# Swapping side chains in a nanobody against a Moritella YceI-like protein

The target was a lipid/polyisoprenoid-binding YceI-like domain-containing protein from Moritella.

Target sequence: MKKTLLLSLALLSFQSFATEKFNLTTDFSSISFATIKKQYVVEPATMSGLTGSLDEQGRFAVIAPVANIDTGVSVRNERLNSLFFNTTENPVIMVSGQFDLASLTQPISKMIVPAEVSFYGNKKTFNFPVIITKTANAIIVSSYAPVIITASDFAIPAVNLTKLAATVGGLALSDAVPVNINLVFKK

Starting nanobody, numbered sequentially along the chain: QVQLQESGGGLVQPGGSLRLSCAASGFTIGDNAMSWVRQAPGEGREWVSSIFPWYGNTYYDDSVKGRFTIARDNVKNTLYLLMDSLKSDDTAVYYCTTQVPVGGGERTRNVWGQGTQVTVSS

Predicted complex (target, then binder):
């Protein structure tokens, strides 16, 4: 009884339950989008180097360093960062929200997840249509439809797009892009 | 006026430790996501760490995970970066940054400190 009582006190100290946390796996996670030039030239891009977490209450955050944008062309990456995104002043995109994780009773679920996106001195909520796959040690979140995000959603100055277009001979560039996510959160 | 002021940088040997501070005025640090960002000579700005307002969740770039700790003191309205096991690759100017509400609360703006130099010399 005395040893059991002492062990119970120690267990109460260790029963300060750390919320179980799934950490975003950077190597398996990305944001994909595409730009449109001349109204029909589609140029794909990815954003990598993501970090984040998801807890047992369904609270999540994803941090996307804007410097990690990759178009496959080094000079295009530099122009996007310096002229359009102004990454010196806007180095990160922050994504956060909460959904009912406890409602995921099936291995595969389909849902729309609202997420607040902070970028360029602005915040806006987007609804992400996703498939959520739950395994023993991972939660995988994949877009089943794109989200259209525009420069005006973050009040990015129209002159930034004009500066970017000047580097390609003033060709028309779309200010709207389709965005898809593939996120892997692991214990 | 909203301001951020970094301090605590300096010259340190590899394997050493530093504690950076970022004093905030004109807003409540605990109500905002706060970040550390660094810039090495000739490089772009690199995100290092963030702390979120709700539950104080912390996030780190893989290059610093396990070595750096972001923390805040809401009483002093100050953000910290505790840097252990410093490497030459950690040599940079370190900035703290956040977004704060502007006007009626629908817009925010970025706020940056002036930076503090960390030099890890071998």
């Amino acid at each position: 009884m005395k040893k059991t009582l002492l062990l119970s006190l120690a267990l109460l100290s260790f029963q300060s339950f750390a919320t179980e946390k799934f950490n975003l796996t950077t190597d398996f996670s990305s944001i994909s989008f595409a730009t449109i030039k001349k109204q029909y030239v589609v140029e794909p891009a990815t954003m990598s180097g993501l970090t984040g977490s998801l807890d047992e209450q369904g609270r999540f955050a994803v941090i996307a360093p804007v410097a990690n944008i990759d178009t496959g062309v080094s000079v295009r990456n530099e122009r996007l960062n310096s002229l359009f995104f102004n990454t010196t002043e806007n180095p990160v995109i922050m994504v956060s929200g909460q959904f009912d994780l406890a409602s995921l009773t099936q291995p595969i679920s389909k849902m729309i997840v609202p997420a607040e996106v902070s970028f360029y001195g602005n915040k806006k909520t987007f609804n992400f249509p996703v498939i959520i796959t739950k395994t023993a040690n991972a939660i995988i979140v994949s877009s089943y439809a794109p989200v259209i995000i525009t420069a005006s959603d973050f009040a990015i100055p129209a002159v930034n797009l004009t500066k970017l277009a000047a580097t390609v001979g003033g060709l028309a560039l779309s200010d709207a892009v389709p965005v898809n996510i593939n996120l892997v959160f692991k214990k | 006026q909203v301001q951020l002021q970094e301090s605590g940088g300096g010259l340190v040997q590899p394997g050493g430790s530093l504690r950076l501070s970022c004093a905030a005025s004109g807003f409540t640090i605990g109500d905002n996501a706060m970040s550390w960002v660094r810039q090495a000579p000739g490089e772009g700005r690199e995100w290092v760490s963030s702390i979120f307002p709700w539950y104080g969740n912390t996030y780190y770039d893989d290059s610093v995970k396990g070595r750096f700790t972001i923390a805040r003191d809401n009483v002093k309205n100050t953000l910290y970066l505790l840097m252990d096991s410093l490497k030459s690759d950690d040599t940079a100017v370190y900035y703290c940054t956040t977004q704060v509400p502007v006007g009626g609360g629908e817009r925010t703006r970025n706020v940056w400190g002036q930076g503090t130099q960390v030099t890890v010399s071998s």

Nothing here was measured: every structure and every effect on binding is a computed prediction.

## 1. p.Tyr55Pro

The first variant modeled was p.Tyr55Pro, in the binder's CDR2 loop, and it appeared to leave binding about the same. Tyr55 had hydrogen-bonded to the target's Arg59 and rested against it. Proline kept only the packing, and the binder's Trp54 lost its contact with target Ser96. Neither lost interaction seemed essential, and the starting design remained the current lead.

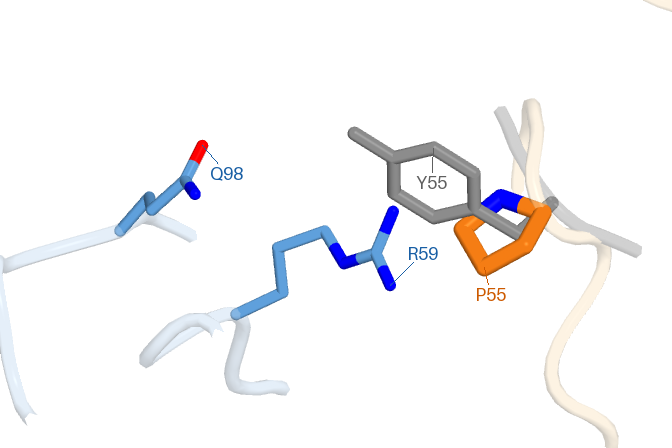
The p.Tyr55Pro swap, with the old side chain in gray, the new one in orange and target Arg59 and Gln98 in blue. The close-ups each come from a single predicted structure, whose polar contacts are dashed; only those that persist from model to model count as bonds in the text.

## 2. p.Asn110His

As a variant of the current lead, p.Asn110His in CDR3 was predicted to be a weaker binder. Asn110 had hydrogen-bonded to the backbone of Glu89 and to Asn90, both in a target loop. The variant could not be placed reliably on the target, but a plausible reading is that the bulkier ring could not reproduce the small amide's bonding geometry.

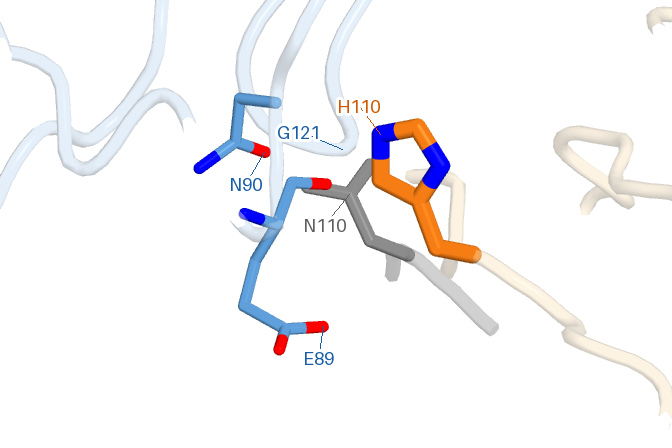
The p.Asn110His swap beside target Glu89, Asn90 and Gly121.

## 3. p.Phe52Met and p.Tyr55Asn

Predicted affinity after the CDR2 swaps p.Phe52Met and p.Tyr55Asn stood far below that of the current lead. Phe52 had covered Ala61, Ile63 and Met94, a hydrophobic patch on the target's strands, while Tyr55 had held target Arg59. Flexible methionine may cover that patch less well than a flat ring, but no dependable complex emerged, and neither swap was tested alone.

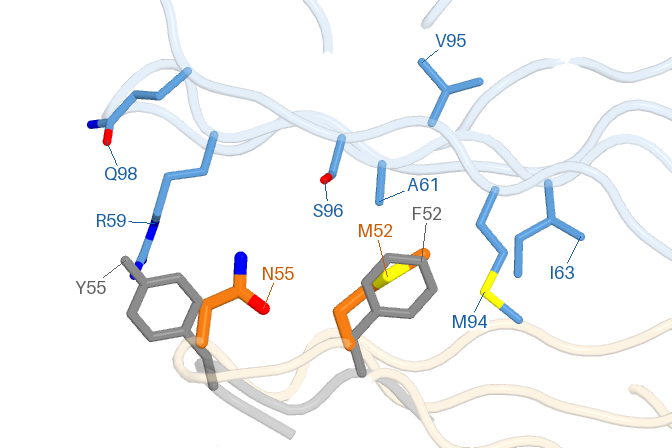
The p.Phe52Met and p.Tyr55Asn swaps among target residues including Arg59, Ala61, Ile63 and Met94.

## 4. p.Tyr59His

With p.Tyr59His in CDR2, the model pointed to a poorer binder than the current lead. The binder's Tyr59 had lain across target Gly52, Ser53, Ala61 and Ile63 and hydrogen-bonded to Ser53. Histidine's placement was uncertain, though its smaller, more polar ring probably suited this stretch of strand less well.

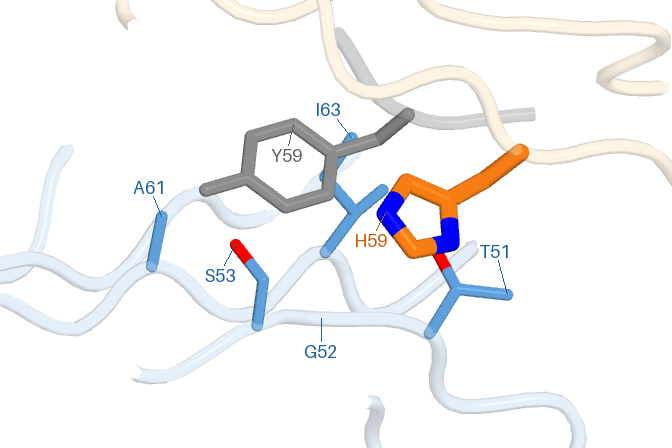
The p.Tyr59His swap with target Thr51, Gly52, Ser53, Ala61 and Ile63.

## 5. p.Tyr55Gly and p.Val102Arg

Pairing p.Tyr55Gly in CDR2 with p.Val102Arg in CDR3 made little difference to predicted complex formation. Glycine gave up the contacts with target Arg59, while the binder's Trp54 traded target Ser96 for Arg59, perhaps compensating. Neither valine nor arginine at binder position 102 made lasting contact with the target. The lead did not change.

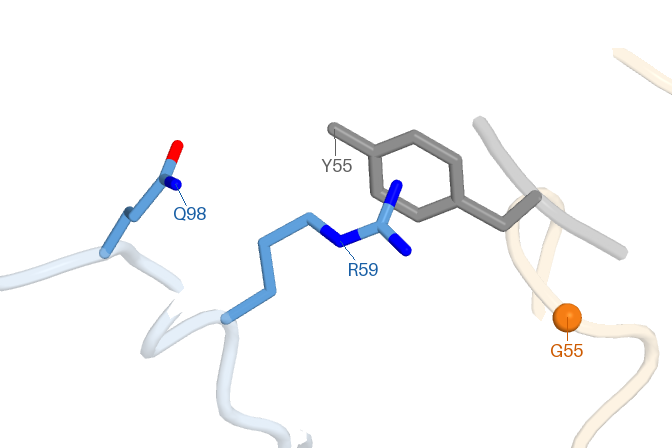
The p.Tyr55Gly swap near target Arg59 and Gln98.

## 6. p.Tyr55Glu and p.Arg109Leu

Modeled next were p.Tyr55Glu and the CDR3 swap p.Arg109Leu, which together appeared to impair binding severely. Tyr55 had engaged target Arg59, whereas Arg109 had only grazed target Gly121. Since the tyrosine had already proved replaceable, those contacts did not explain so large a drop, and there was no trustworthy structure of the variant to consult.

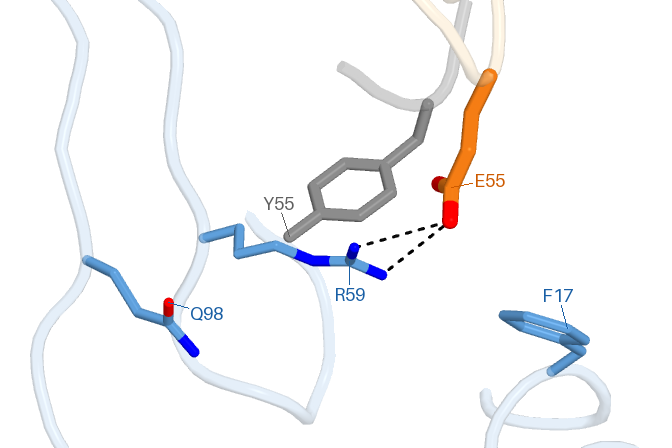
The p.Tyr55Glu swap with target Phe17, Arg59 and Gln98.

## 7. p.Tyr55Ala and p.Arg109Tyr

The variant carrying p.Tyr55Ala and p.Arg109Tyr was computed to bind more weakly than the current lead. It again removed the side chains facing target Arg59 and Gly121, and its binding mode was unresolved. Replacing Arg109 was common to this setback and the previous one, so that residue may help shape CDR3, although the accompanying swaps at position 55 could also be responsible.

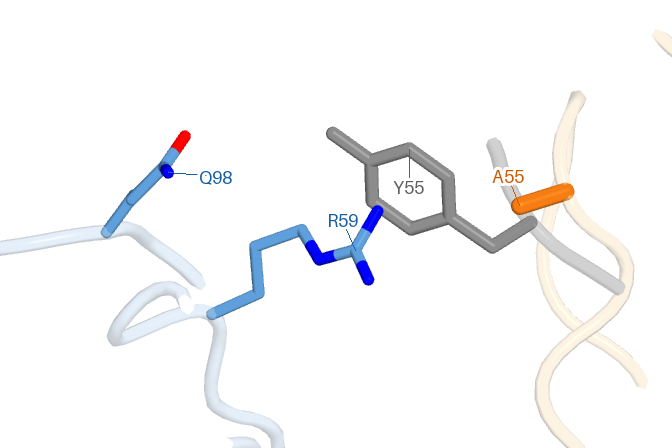
The p.Tyr55Ala swap, laid onto the earlier design's pose, near target Arg59 and Gln98.

## 8. p.Tyr55Gly and p.Thr108Ser

Expected affinity after p.Tyr55Gly and p.Thr108Ser stood about level with that of the current lead, which was kept. In CDR3, serine preserved threonine's backbone-to-backbone hydrogen bond with target Gly121. It lost the additional bonds to the backbone of Gly121 and Asn122, along with the packing against target Lys123, suggesting that these were dispensable here. Gly55 only brushed target Arg59, and the binder's Trp54 again shifted from target Ser96 to Arg59.

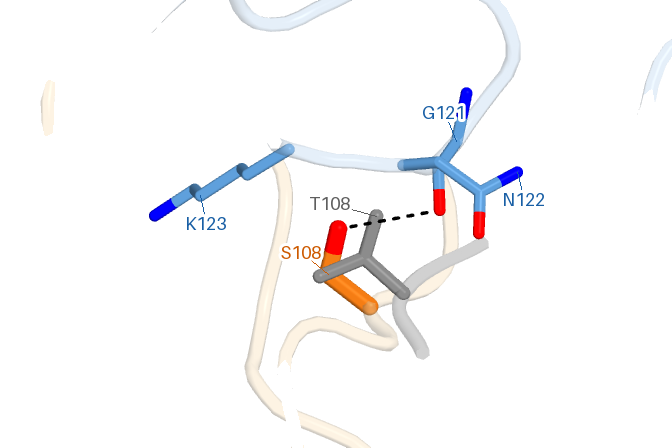
The p.Thr108Ser swap alongside target Gly121, Asn122 and Lys123.

## 9. p.Asn57Ser

With p.Asn57Ser in CDR2, the binder was predicted to be on par with the current lead. Both small polar side chains merely skimmed target Ser53, so there was probably little to lose. The binder's Tyr59 picked up a contact with target Thr51 without evident benefit, and the swap was not retained.

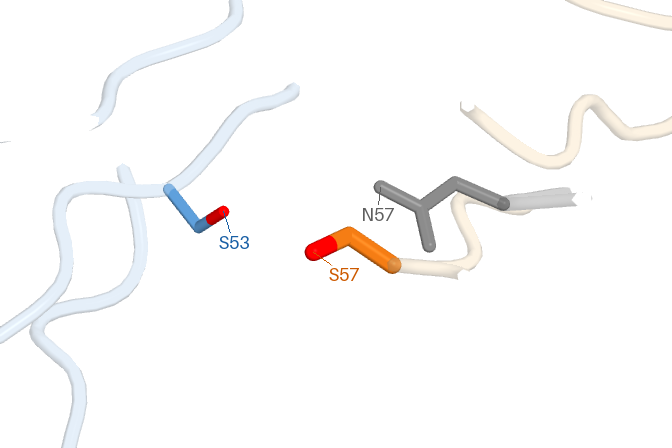
The p.Asn57Ser swap next to target Ser53.

## 10. p.Asn110Thr

The computed consequence of p.Asn110Thr for complex formation was a loss. The model could not settle where threonine would sit, leaving the fate of the hydrogen bonds to target Glu89 and Asn90 unknown. With both a larger and a shorter polar replacement faring worse, this CDR3 position seemed to need asparagine's particular reach and shape.

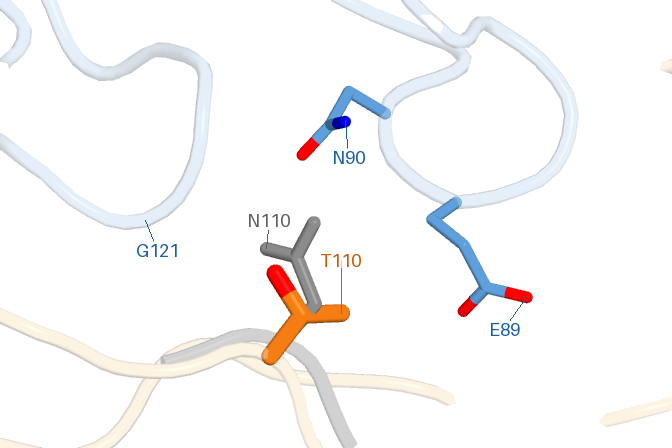
The p.Asn110Thr swap with target Glu89, Asn90 and Gly121.

## 11. p.Ile29Leu

Here the modeled swap was p.Ile29Leu in CDR1, and it appeared to leave binding essentially unaffected. Neither side chain held a contact with the target. The binder's Trp54 came away from target Ser96, once more at no apparent cost, and the starting design stayed in the lead.

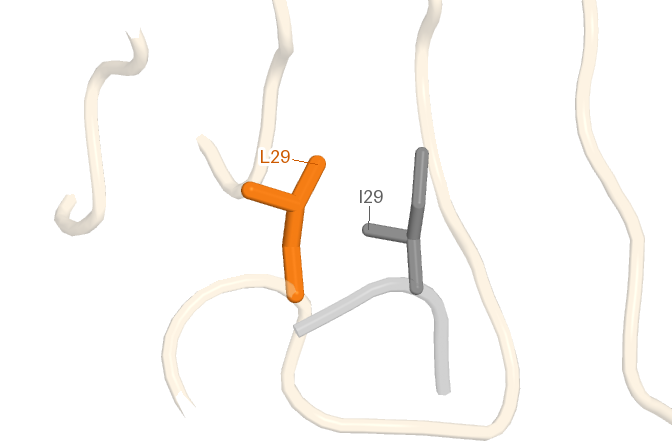
The p.Ile29Leu swap, with no target residue close enough to be drawn.

## 12. p.Ala33Ser and p.Tyr55Thr

As a variant of the current lead, p.Ala33Ser with p.Tyr55Thr was predicted to be a much weaker binder. Ala33, in CDR1, had sat just within reach of target Met94, and Tyr55 had bonded to target Arg59. A hydroxyl might be unwelcome beside the methionine, or branched threonine might strain CDR2. Without a reliable complex or separate tests, both ideas remained guesses.

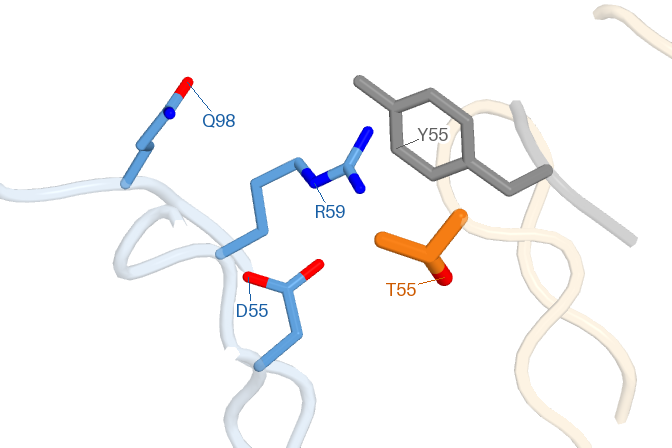
The p.Tyr55Thr swap near target Asp55, Arg59 and Gln98.

## 13. p.Tyr59Asn

Computed affinity after p.Tyr59Asn stood far below that of the current lead. No convincing bound arrangement was found, but a short amide would be unlikely to span target Gly52, Ser53, Ala61 and Ile63 as tyrosine had. The drop exceeded that for histidine, suggesting that a broad ring mattered more here than the ability to hydrogen-bond.

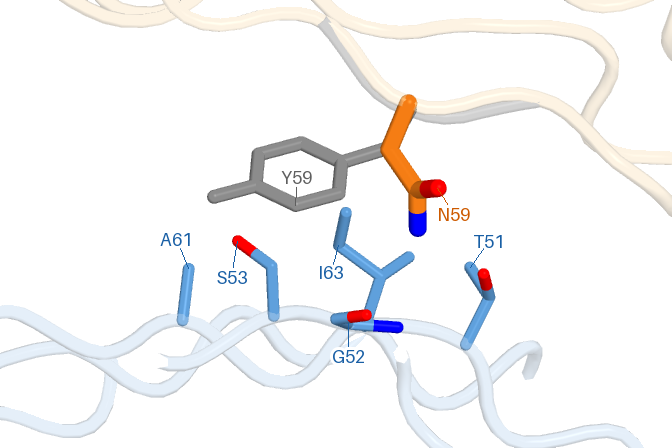
The p.Tyr59Asn swap, laid onto the earlier design's pose, with target Thr51, Gly52, Ser53, Ala61 and Ile63.

## 14. p.Tyr55Gly and p.Asn57Phe

With p.Tyr55Gly and p.Asn57Phe in CDR2, the model pointed to a better binder than the current lead. Where Asn57 had scarcely reached target Ser53, phenylalanine lay against target Asp55, Arg59, Phe60 and Ala61. Gly55 made no lasting contact, but the binder's Gly56 gained a backbone hydrogen bond to target Lys21. Its Trp54 and Tyr59 also gained packing against target Arg59 and Thr51, respectively.

Earlier variants containing Gly55 had been neutral, so the new ring's coverage of the strands is an attractive explanation. Phe57 was never tried alone, however, and glycine may have made room for it. Both swaps were carried forward.

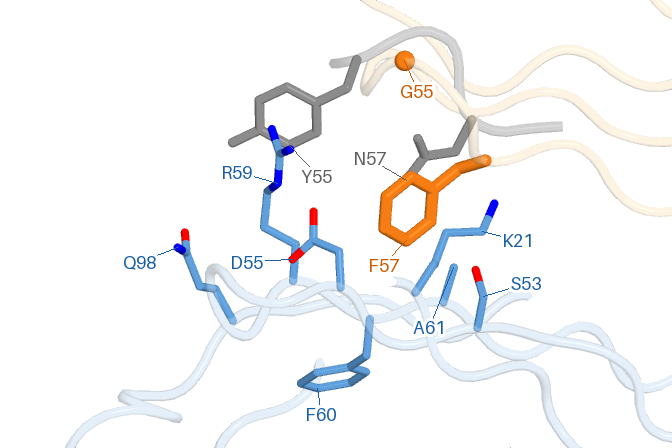
The p.Asn57Phe and p.Tyr55Gly swaps among target residues including Lys21, Asp55, Arg59, Phe60 and Ala61.

## 15. p.Gln99Arg

For p.Gln99Arg in CDR3, the predicted effect on complex formation was a large gain. In the current lead, glutamine had hydrogen-bonded to target Ser118 and leaned on Gly121. Arginine kept the Ser118 bond, added bonds to the backbone of target Phe119, Tyr120 and Asn122, and packed against Phe119 and Tyr120. Its long side chain ends in a fan of hydrogen-bond donors, which probably suited the backbone carbonyls of this loop.

Nearby, the binder's Glu106 gained a backbone-to-backbone bond with target Lys123, while its Thr108 lost a bond to the backbone of target Gly121. This variant became the current lead.

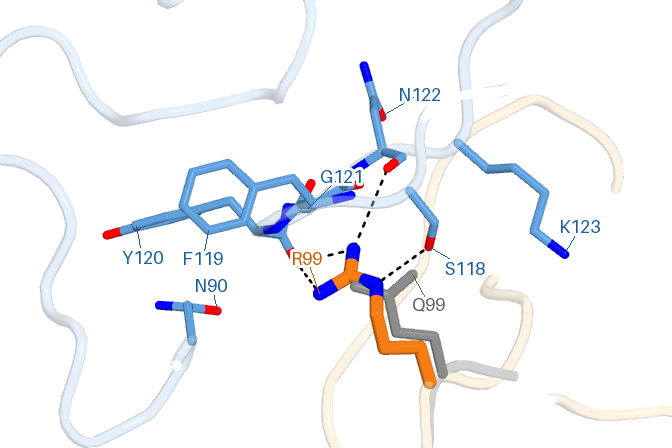
The p.Gln99Arg swap with target Asn90 and the stretch from Ser118 to Lys123.

## 16. p.Tyr59Phe and p.Glu106Ser

Modeled together, p.Tyr59Phe in CDR2 and p.Glu106Ser in CDR3 appeared to enhance binding over the current lead. Phenylalanine lost the hydrogen bond to target Ser53 but kept all of tyrosine's packing, consistent with the ring being the important part. Ser106 kept the backbone pairing with target Lys123, gave up glutamate's contact with Lys124 and hydrogen-bonded to Asn122.

The binder's Phe57 also reached target Ser53, and its Arg107 gained a backbone hydrogen bond to target Asn122. The benefit could not be assigned to either swap alone, and both joined the lead.

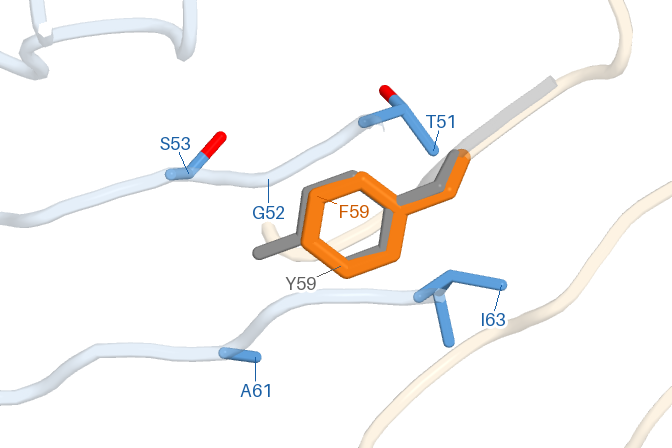
The p.Tyr59Phe swap over target Thr51, Gly52, Ser53, Ala61 and Ile63.

## 17. p.Arg99Pro and p.Arg107Gln

The CDR3 variant with p.Arg99Pro and p.Arg107Gln was predicted to bind far more weakly than the current lead. Proline, which cannot donate hydrogen bonds, replaced Arg99's network around target Ser118 to Asn122 with packing against target Met94. Gln107 only brushed target Gly121 and Asn122, losing Arg107's backbone bond to Asn122 and its contact with target Ala155. A loosened hold on this loop probably explained the drop, though the two swaps' shares could not be separated. Neither was kept.

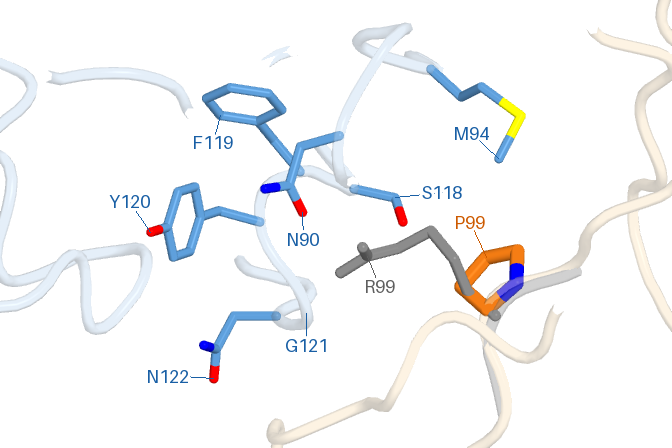
The p.Arg99Pro swap with target Asn90, Met94 and the stretch from Ser118 to Asn122.

## The overall best design

Variant 16 was the best design, carrying p.Tyr55Gly, p.Asn57Phe, p.Tyr59Phe, p.Gln99Arg and p.Glu106Ser. It was predicted to bind far better than the start, and its interface was modeled with confidence.

Final sequence: QVQLQESGGGLVQPGGSLRLSCAASGFTIGDNAMSWVRQAPGEGREWVSSIFPWGGFTFYDDSVKGRFTIARDNVKNTLYLLMDSLKSDDTAVYYCTTRVPVGGGSRTRNVWGQGTQVTVSS

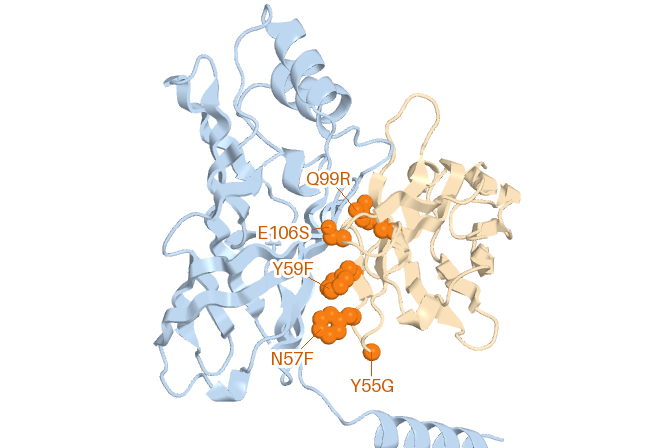
The whole final complex, with the target in pale blue, the binder in pale orange and the side chains that differ from the start as orange spheres.

## What this target wants from a binder

Over the target's strands, the predictions favored broad aromatic side chains from CDR2. The binder's Phe52 and Phe59 covered the surface around target Ala61 and Ile63, while its Trp54 and Phe57 extended the coverage to target Arg59, with glycine at binder position 55 between them. Binder position 59 appeared to need a large ring but no hydroxyl.

At the target's loops, the predictions favored well-placed hydrogen bonds from CDR3, many of them to backbone atoms. Arginine at binder position 99 gave the clearest gain from a single swap. The binder's Ser106, Arg107 and Thr108 ran along target Gly121 to Lys123, and its Asn110 suited target Glu89 and Asn90. Framework residues Val37, Arg45, Trp47 and Trp112 added contacts around target Thr88 to Val92, but were never varied.

The predictions argued against smaller polar residues at binder position 59 and against histidine or threonine at 110. Paired swaps also counseled caution about replacing Ala33, Phe52, Arg99, Arg107 or Arg109, although none of those losses was traced to a single residue.